A Minibinder Against a Bacterial Deaminase-Reductase Domain

The starting design is a 70-residue, three-helix minibinder that lies against its target mainly through its third helix. The target is a bifunctional deaminase-reductase C-terminal domain-containing protein from Actinomycetota. All structures and outcomes here come from computation, and none from experiment.

Target sequence: MTTHFYTASSLDGFIATPEHSLEWLLSQDFDLEGPMAYPAFITRIGALVMGASTYEWLLREQQAWEYTQPAWVFTHRDLPVVDGADLRFAQGSVTEVFGDIAEAAGDKDIWVVGGGDLAGQFADAGLLDEIWVQFAPVTLGDGHPLLPRDLRLELLEVARNRGFVCAHHRVIKDE

Starting design: GVRALFEDTMEELRRNANDEEKVRAALRRFIREGKEEVARSGSEEEEELLALLTQFIQFLMGTVYAPALQ

The two are predicted to dock like this:
């Protein structure tokens, strides 16, 4: 059982512009059947973890919850549930709920969907194992940081998917 | 099929990438029309593809737009 942070980023380490434009990412060509692509990644995932903002974005549409995995939402607020979703709300430390998340994942893995600060909290607790970043061929110069932590990493694999540099790292943990 | 609808949806997202309401409308249209396509074809493979591509679009959009809700 492995805990992953899987996301996309600009080359200079931002996941969103200050204006929250999708153009920088959507203008890129990619192959969903290419190396490290989402369809292959999601098959290993048995539980999801996300911050309140990620959930609220999904909640606003309320049209379809296509994830079959249980999902933990870290929030201090009372947020509505989505029909058909297996949702678990948590507040406080990621370490206090990690055992439940890992149990729910079973023989599969955990995906920290985001954001970067939540992934950082998992890293702070020694609970983030692997990072997958699809680096788009663009710099943004400013925006929301990919992963606002000082971590040591070991490269496991790098591949090209069209214009993307796709990198898979292990988080090196202190003893 | 669902793959062709996805490609059309991605193009619509690119054209409207700076307008969140239009991006959300494009996602709504993709889901609705995708479900119609699955119902018409009766294909389990198309149904699985619809779910996967819906997840992918939601993940992509959530990554970019979720920070704005902070």
């Amino acid at each position: 059982m492995t805990t992953h942070f899987y996301t996309a980023s600009s080359l200079d380490g931002f996941i969103a512009t200050p204006e929250h434009s999708l153009e920088w990412l959507l203008s890129q060509d990619f192959d969903l059947e290419g190396p490290m692509a989402y369809p292959a990644f999601i098959t290993r995932i048995g539980a999801l973890v996300m911050g309140a903002s990620t959930y609220e974005w999904l909640l606003r549409e309320q049209q379809a919850w296509e994830y079959t995995q249980p999902a933990w939402v870290f929030t201090h607020r009372d947020l509505p549930v989505v029909d058909g979703a297996d949702l678990r709300f948590a507040q406080g430390s990621v370490t206090e709920v990690f055992g439940d998340i890992a149990e729910a994942a079973g023989d599969k893995d955990i995906w920290v969907v985001g954001g970067g600060d939540l992934a950082g909290q998992f890293a702070d607790a020694g609970l983030l194992d692997e990072i997958w970043v699809q680096f788009a061929p663009v710099t943004l110069g400013d925006g929301h940081p990919l992963l606002p932590r000082d971590l040591r990493l070991e490269l496991l694999e790098v591949a090209r998917n069209r214009g993307f540099v796709c990198a898979h790292h292990r988080v090196i943990k202190d003893e | 099929g669902v793959r062709a609808l996805f490609e059309d949806t991605m193009e619509e997202l690119r054209r409207n990438a700076n307008d969140e309401e239009k991006v959300r409308a494009a996602l709504r249209r993709f889901i609705r029309e995708g479900k119609e396509e699955v119902a018409r074809s009766g294909s389990e493979e198309e149904e699985e593809l619809l779910a996967l591509l819906t997840q992918f679009i939601q993940f992509l959009m959530g990554t970019v737009y979720a920070p704005a809700l902070q």

On the third helix, the binder's Gln55 hydrogen-bonds to the target's Tyr38 and Glu66 backbone, while Phe59 rests against the target's Tyr6, Thr7 and Trp111. The first helix covers target residues including Leu26, Phe30 and Leu32, and the second forms salt bridges with the target's Arg60 and Glu61. Each mutant is made from, and compared with, the current lead, initially this design.

The first mutant carries F56Y, where the binder's phenylalanine touches the target's Phe30, Leu32 and Tyr38. As far as binding the target goes, the substitution is predicted to be beneficial, and the mutant becomes the current lead. Tyrosine keeps Leu32 and Tyr38 but leaves Phe30. Its hydroxyl gains no evident hydrogen bond, so the contacts do not explain the gain.

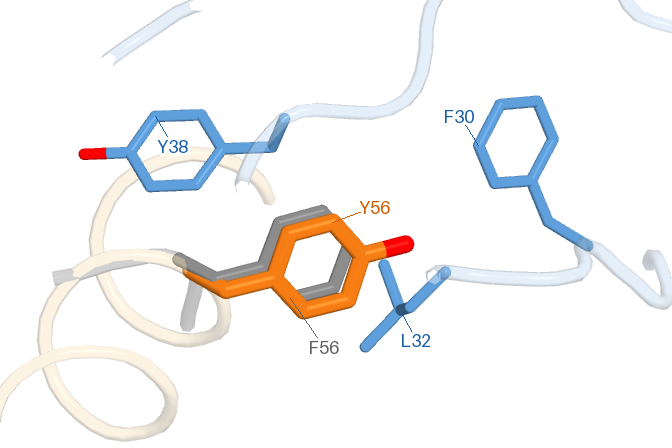
F56Y beside the target's Phe30, Leu32 and Tyr38, with the old side chain gray, the new one orange and target residues blue. In every panel, a dashed line is a polar contact in that particular model; the text follows the consensus of the predictions, so the two can differ.

A66E puts an acid in place of an alanine lying against the target's Thr54. This sequence is expected to bind more loosely and is set aside. Glutamate hydrogen-bonds to the backbone of the target's Gly115, but the Thr54 contact goes, as does the bond from the binder's Asn18 to the target's Ser21. The longer side chain may be hard to accommodate.

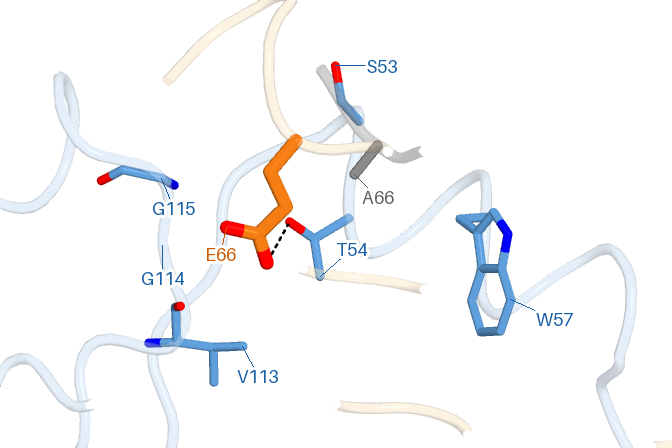
A66E among the target's Ser53, Thr54, Trp57 and Gly115.

K35R+F59W changes a lysine with no steady target contact and the phenylalanine that meets the target's Tyr6, Thr7, Tyr38 and Trp111. Predicted binding remains comparable, and neither substitution is kept. Arginine only grazes the target's Ala64 and Glu66, while tryptophan retains the old ring's partners except Tyr38. The larger ring appears to fit without adding much.

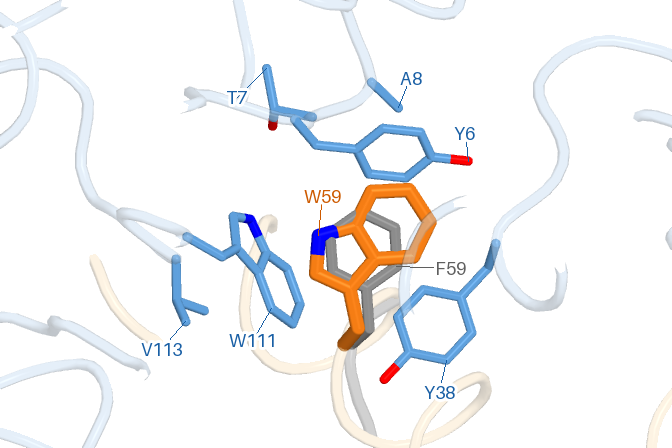
F59W with the target's Tyr6, Thr7, Tyr38 and Trp111.

P67Q replaces a proline that touches the target's Ala16 and His144. In silico, it should not alter affinity, and the current lead stands. Glutamine settles against the target's Ile15 instead, apparently an even exchange.

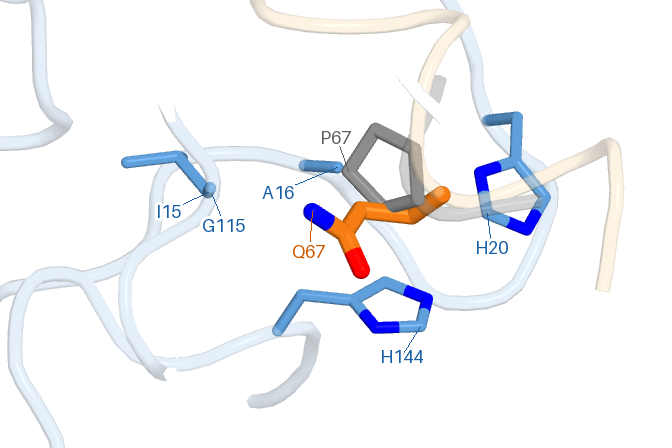
P67Q near the target's Ile15, Ala16 and His144.

Q55V+A66T alters the glutamine bonded to the target's Tyr38 and Glu66 backbone, along with the alanine beside the target's Thr54. For predicted binding, the pair is highly detrimental and is dropped. The mutant cannot be placed reliably on the target, so its contacts are unknown. Valine cannot make glutamine's side-chain hydrogen bonds, and both new residues are beta-branched, which helices tend to disfavor, but their effects cannot be separated.

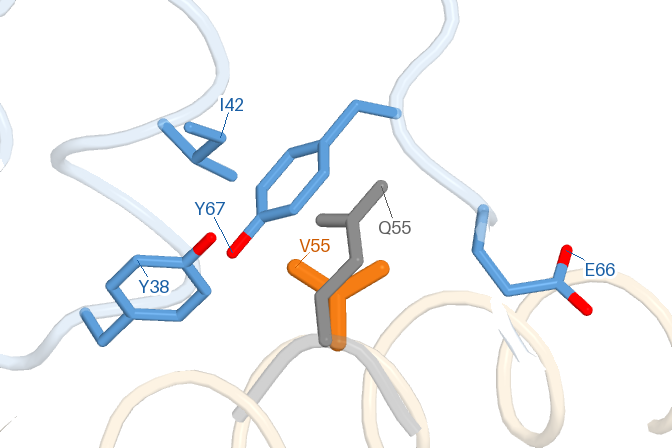
The Q55V site with the target's Tyr38, Ile42, Glu66 and Tyr67.

Y56I exchanges the tyrosine lying on the target's Leu32 and Tyr38 for an aliphatic residue. The modelled mutant binds more loosely, so tyrosine stays. Isoleucine reaches only Tyr38, which the binder's Phe59 no longer touches. An aromatic ring probably spans this patch better than a short, branched chain.

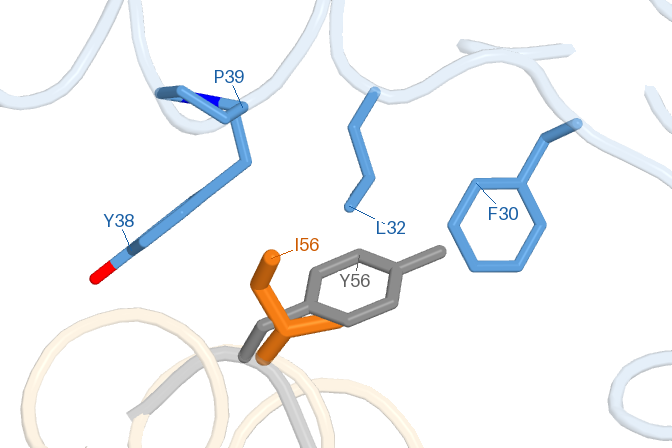
Y56I with the target's Phe30, Leu32, Tyr38 and Pro39.

R28D+L60N changes an arginine salt-bridged to the target's Glu61 and a leucine resting on the target's Leu25. Computed binding deteriorates sharply, and the current lead is retained. Aspartate hydrogen-bonds to the target's Gln63 but brings a negative charge close to Glu61, while asparagine sets a polar amide against Leu25. Either mismatch could account for the loss.

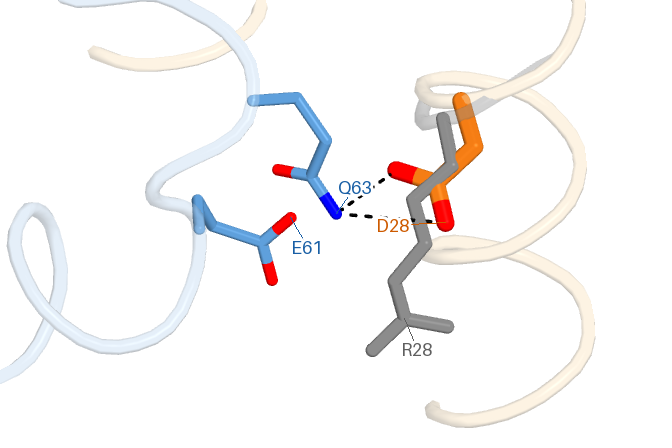
R28D beside the target's Glu61 and Gln63.

A17P+Y56F alters a loop alanine touching the target's Leu22 and Glu23, and returns the tyrosine on the target's Leu32 and Tyr38 to phenylalanine. In silico, the pair should greatly lower affinity, and it is not adopted. Proline trades Leu22 for the target's Leu26, and phenylalanine regains the target's Phe30. Undoing the earlier gain probably explains part of the drop, and proline may also constrain the loop unfavorably.

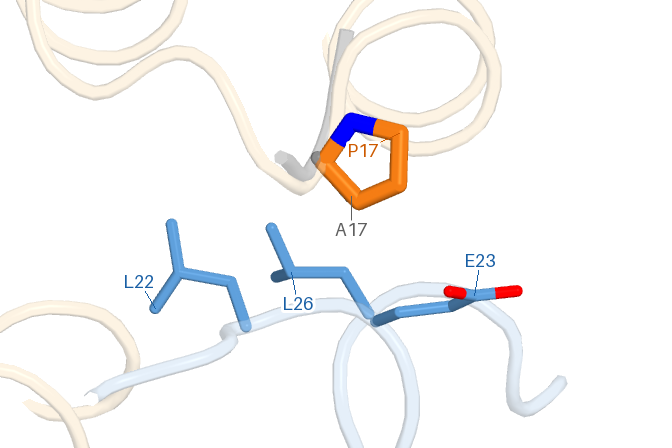
A17P with the target's Leu22, Glu23 and Leu26.

A66Q revisits the alanine beside the target's Thr54 with an uncharged amide. For binding the target, it is predicted to be detrimental, and alanine remains. Glutamine hydrogen-bonds to the target's Thr54 and Gly115 backbone, yet the binder's Asn18 again loses the target's Ser21, and Arg14 loses its bond to the target's Leu26 backbone. Since glutamate also fares worse, size is a likelier cause than charge.

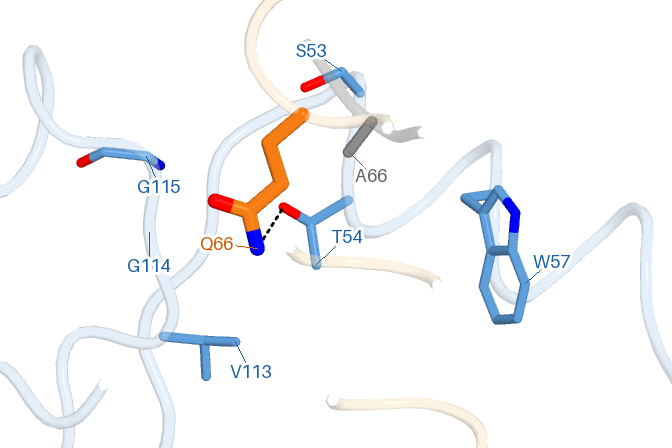
A66Q among the target's Ser53, Thr54, Gly114 and Gly115.

L13D+L69E introduces acids at two leucines, the first just brushing the target's Leu26 and the second lying on the target's Glu56 and Trp57. This sequence is expected to bind far more loosely and is discarded. Aspartate stays marginal, while glutamate leaves both partners and only skims the target's Gly51, Ala52 and Ser53. Lost nonpolar cover on Trp57 and repulsion from Glu56 are plausible causes, though the aspartate could also unsettle the first helix.

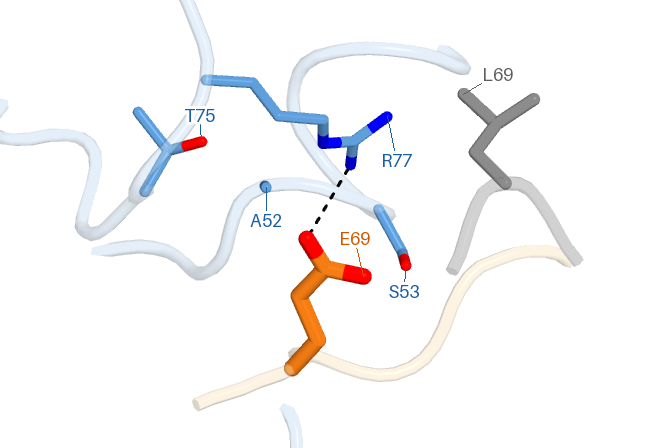
L69E near the target's Ala52, Ser53, Thr75 and Arg77, with the old binder superimposed on the new pose.

F59W+T63I changes the phenylalanine against the target's Tyr6, Thr7, Tyr38 and Trp111, and a threonine that only grazes the target's Thr7, Ala8, Ile15 and Ala16. Predicted binding improves, and this mutant becomes the current lead. Tryptophan keeps all the old ring's partners, isoleucine packs against Ala8 and Ile15, and the binder's Gln58 gains hydrogen bonds with the target's Trp57, Leu58 and Glu61. Better filling of a nonpolar site is a likely reason. The earlier neutral result with tryptophan points toward isoleucine, but T63I is never tested alone.

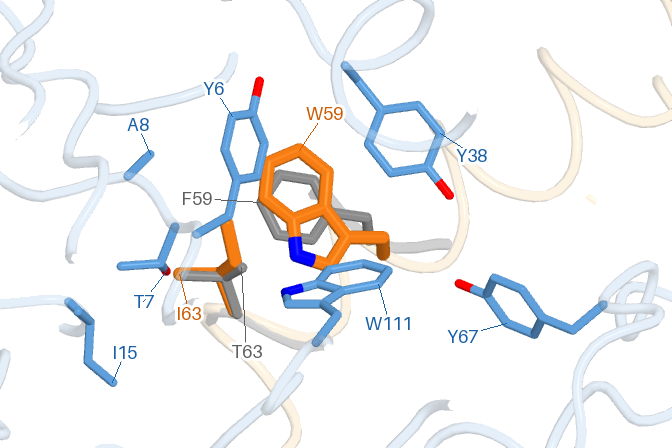
F59W+T63I with the target's Tyr6, Ala8, Ile15, Tyr38 and Trp111.

E44P+P67Q replaces a glutamate with no lasting target contact and the proline now against the target's Ile15 and His144. In silico, affinity should be essentially unaltered, and the pair is left behind. The new proline stays clear of the target, while glutamine keeps both partners and adds the target's Ala16. Neither position seems to demand much.

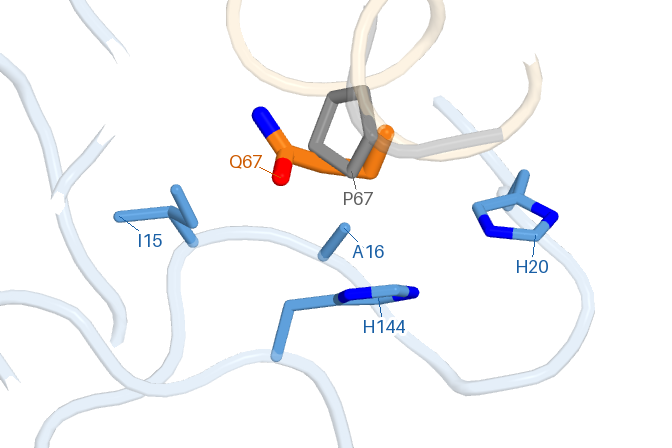
P67Q with the target's Ile15, Ala16, His20 and His144.

L27I swaps a second-helix leucine touching the target's Glu61 for its isomer. As far as predicted binding goes, it is strongly detrimental, and leucine is kept. Isoleucine makes no steady target contact, and the binder's Arg24 and Ile31 lose their contacts with the target's Arg60 backbone and Ala64, respectively. Branching nearer the backbone may disturb how this helix sits.

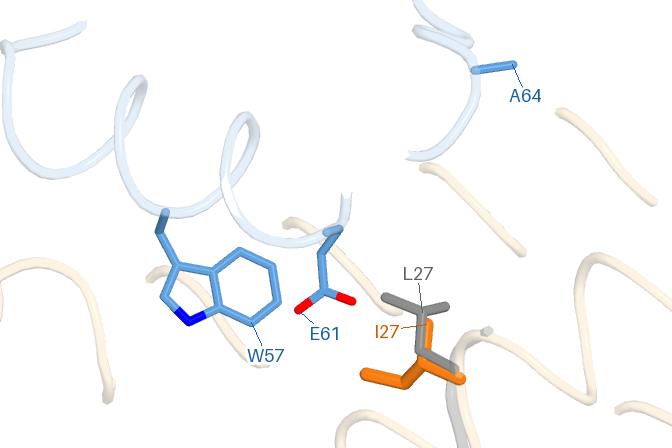
L27I near the target's Trp57, Glu61 and Ala64.

Q55W puts a bulky ring in place of the glutamine that bonds to the target's Tyr38 and Glu66 backbone and touches the target's Tyr67. The modelled sequence binds much more loosely, leaving the current lead in place. Tryptophan lies against the target's Tyr38, Ile42 and Tyr67 but makes none of those hydrogen bonds. Nonpolar contact seems a poor replacement for them.

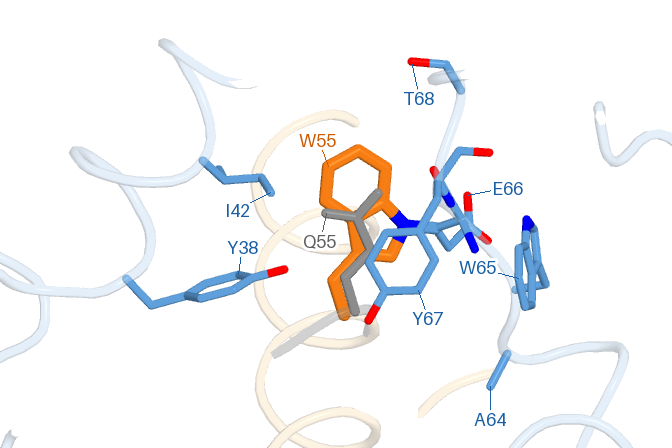
Q55W among the target's Tyr38, Ile42, Glu66 and Tyr67.

T54I+P67Q alters a threonine on the target's Ala64 and Glu66, together with the proline on the target's Ile15 and His144. Computed binding stays comparable, and neither change goes forward. Isoleucine retains only Glu66, and glutamine again adds the target's Ala16. The binder's Lys35 gains a salt bridge to Glu66 while its Glu20 loses one to the target's Arg60, so the changes may offset each other.

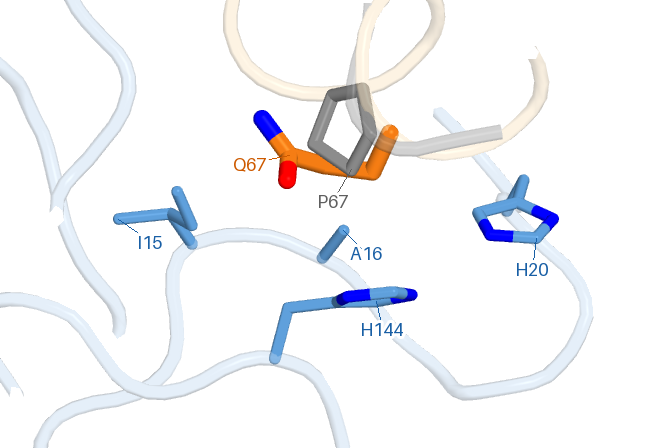
P67Q beside the target's Ile15, Ala16, His20 and His144.

P67Q is next tried alone in this background, again replacing the proline on the target's Ile15 and His144. In silico, it should leave affinity unchanged, so proline stays. Glutamine adds the target's Ala16, while the binder's Ala17 and Val23 slip off the target's Leu22. The position evidently accepts either residue.

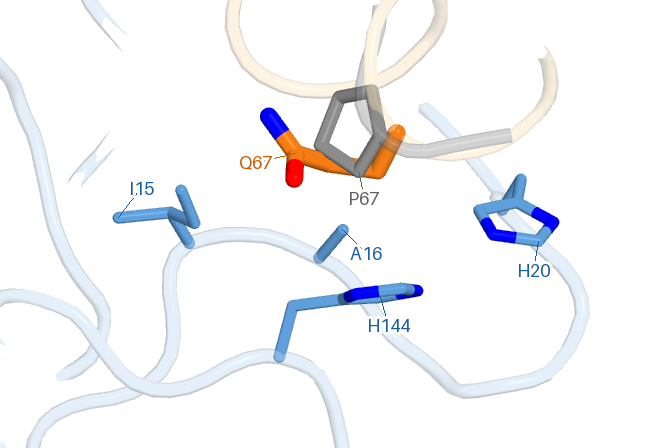
P67Q and the target's Ile15, Ala16, His20 and His144.

Q55Y offers a hydroxyl-bearing ring in place of the glutamine bonded to the target's Tyr38 and Glu66 backbone. Its predicted effect on binding is severely detrimental, and glutamine is retained. Tyrosine bonds to the backbone of the target's Glu66 and Tyr67 and touches Tyr38, but no longer hydrogen-bonds to it. Valine and tryptophan do not supply that bond either, which suggests that it matters, along with glutamine's slender shape.

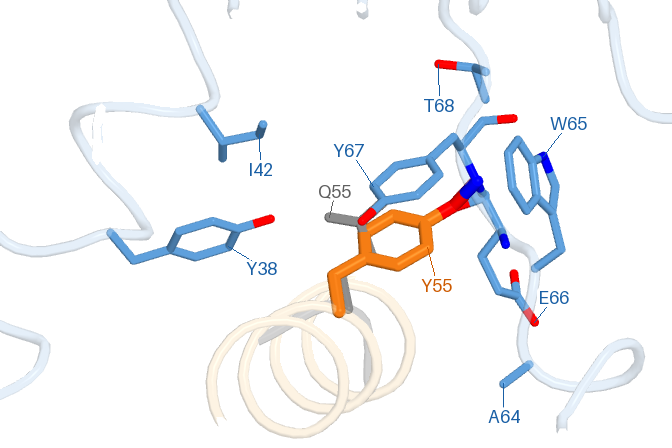
Q55Y among the target's Tyr38, Ile42, Glu66 and Tyr67.

K35R, now alone, replaces the lysine that has no steady hold on the target. The sequence is expected to bind about as tightly as before and is not carried forward. Arginine hydrogen-bonds to the backbone of the target's Gln63, but the binder's Ile31 loses contact with that residue. A bond at the edge of the interface probably adds little.

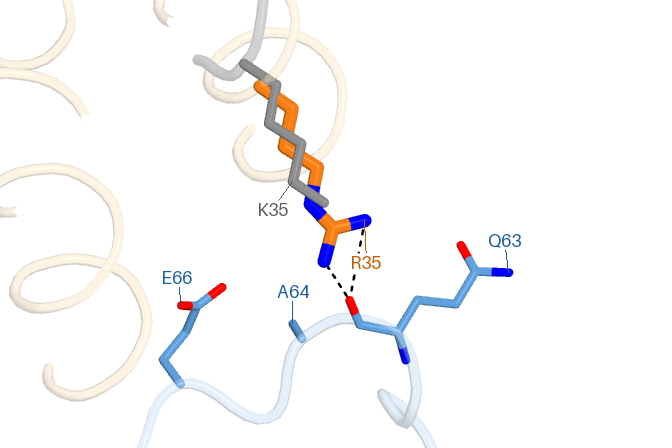
K35R near the target's Gln63, Ala64 and Glu66.

The best design overall carries F56Y+F59W+T63I. It is predicted to bind far better than the starting design, and its interface is modelled with confidence.

Final design: GVRALFEDTMEELRRNANDEEKVRAALRRFIREGKEEVARSGSEEEEELLALLTQYIQWLMGIVYAPALQ

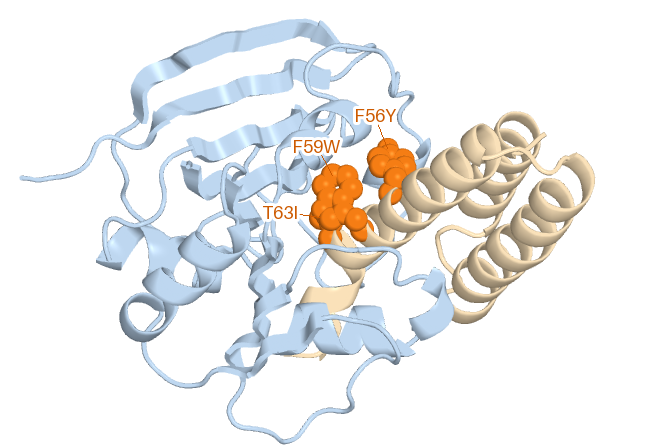
The final complex, with the target pale blue, the binder pale orange and the side chains that differ from the start as orange spheres.

The predictions favor a binder whose third helix combines precise hydrogen bonding with nonpolar packing. Position 55 calls for glutamine, bonded to the target's Tyr38 and Glu66 backbone, and position 56 for an aromatic ring over the target's Leu32 and Tyr38, preferably tyrosine. Tryptophan at 59, against the target's Tyr6 and Trp111, is favored together with isoleucine at 63, against the target's Ala8 and Ile15. Position 66 does best with a small alanine, and position 27 with leucine. Paired substitutions suggest, less firmly, keeping a positive charge at 28 opposite the target's Glu61 and leucines at 60 and 69. Positions 35, 44, 54 and 67 tolerate the changes tried.

The predictions disfavor large rings at 55, beta-branching at 27 or 56, long polar chains at 66 and, tentatively, acids facing the target's acids. An added hydrogen bond is no guarantee of tighter predicted binding, particularly when contacts elsewhere are lost.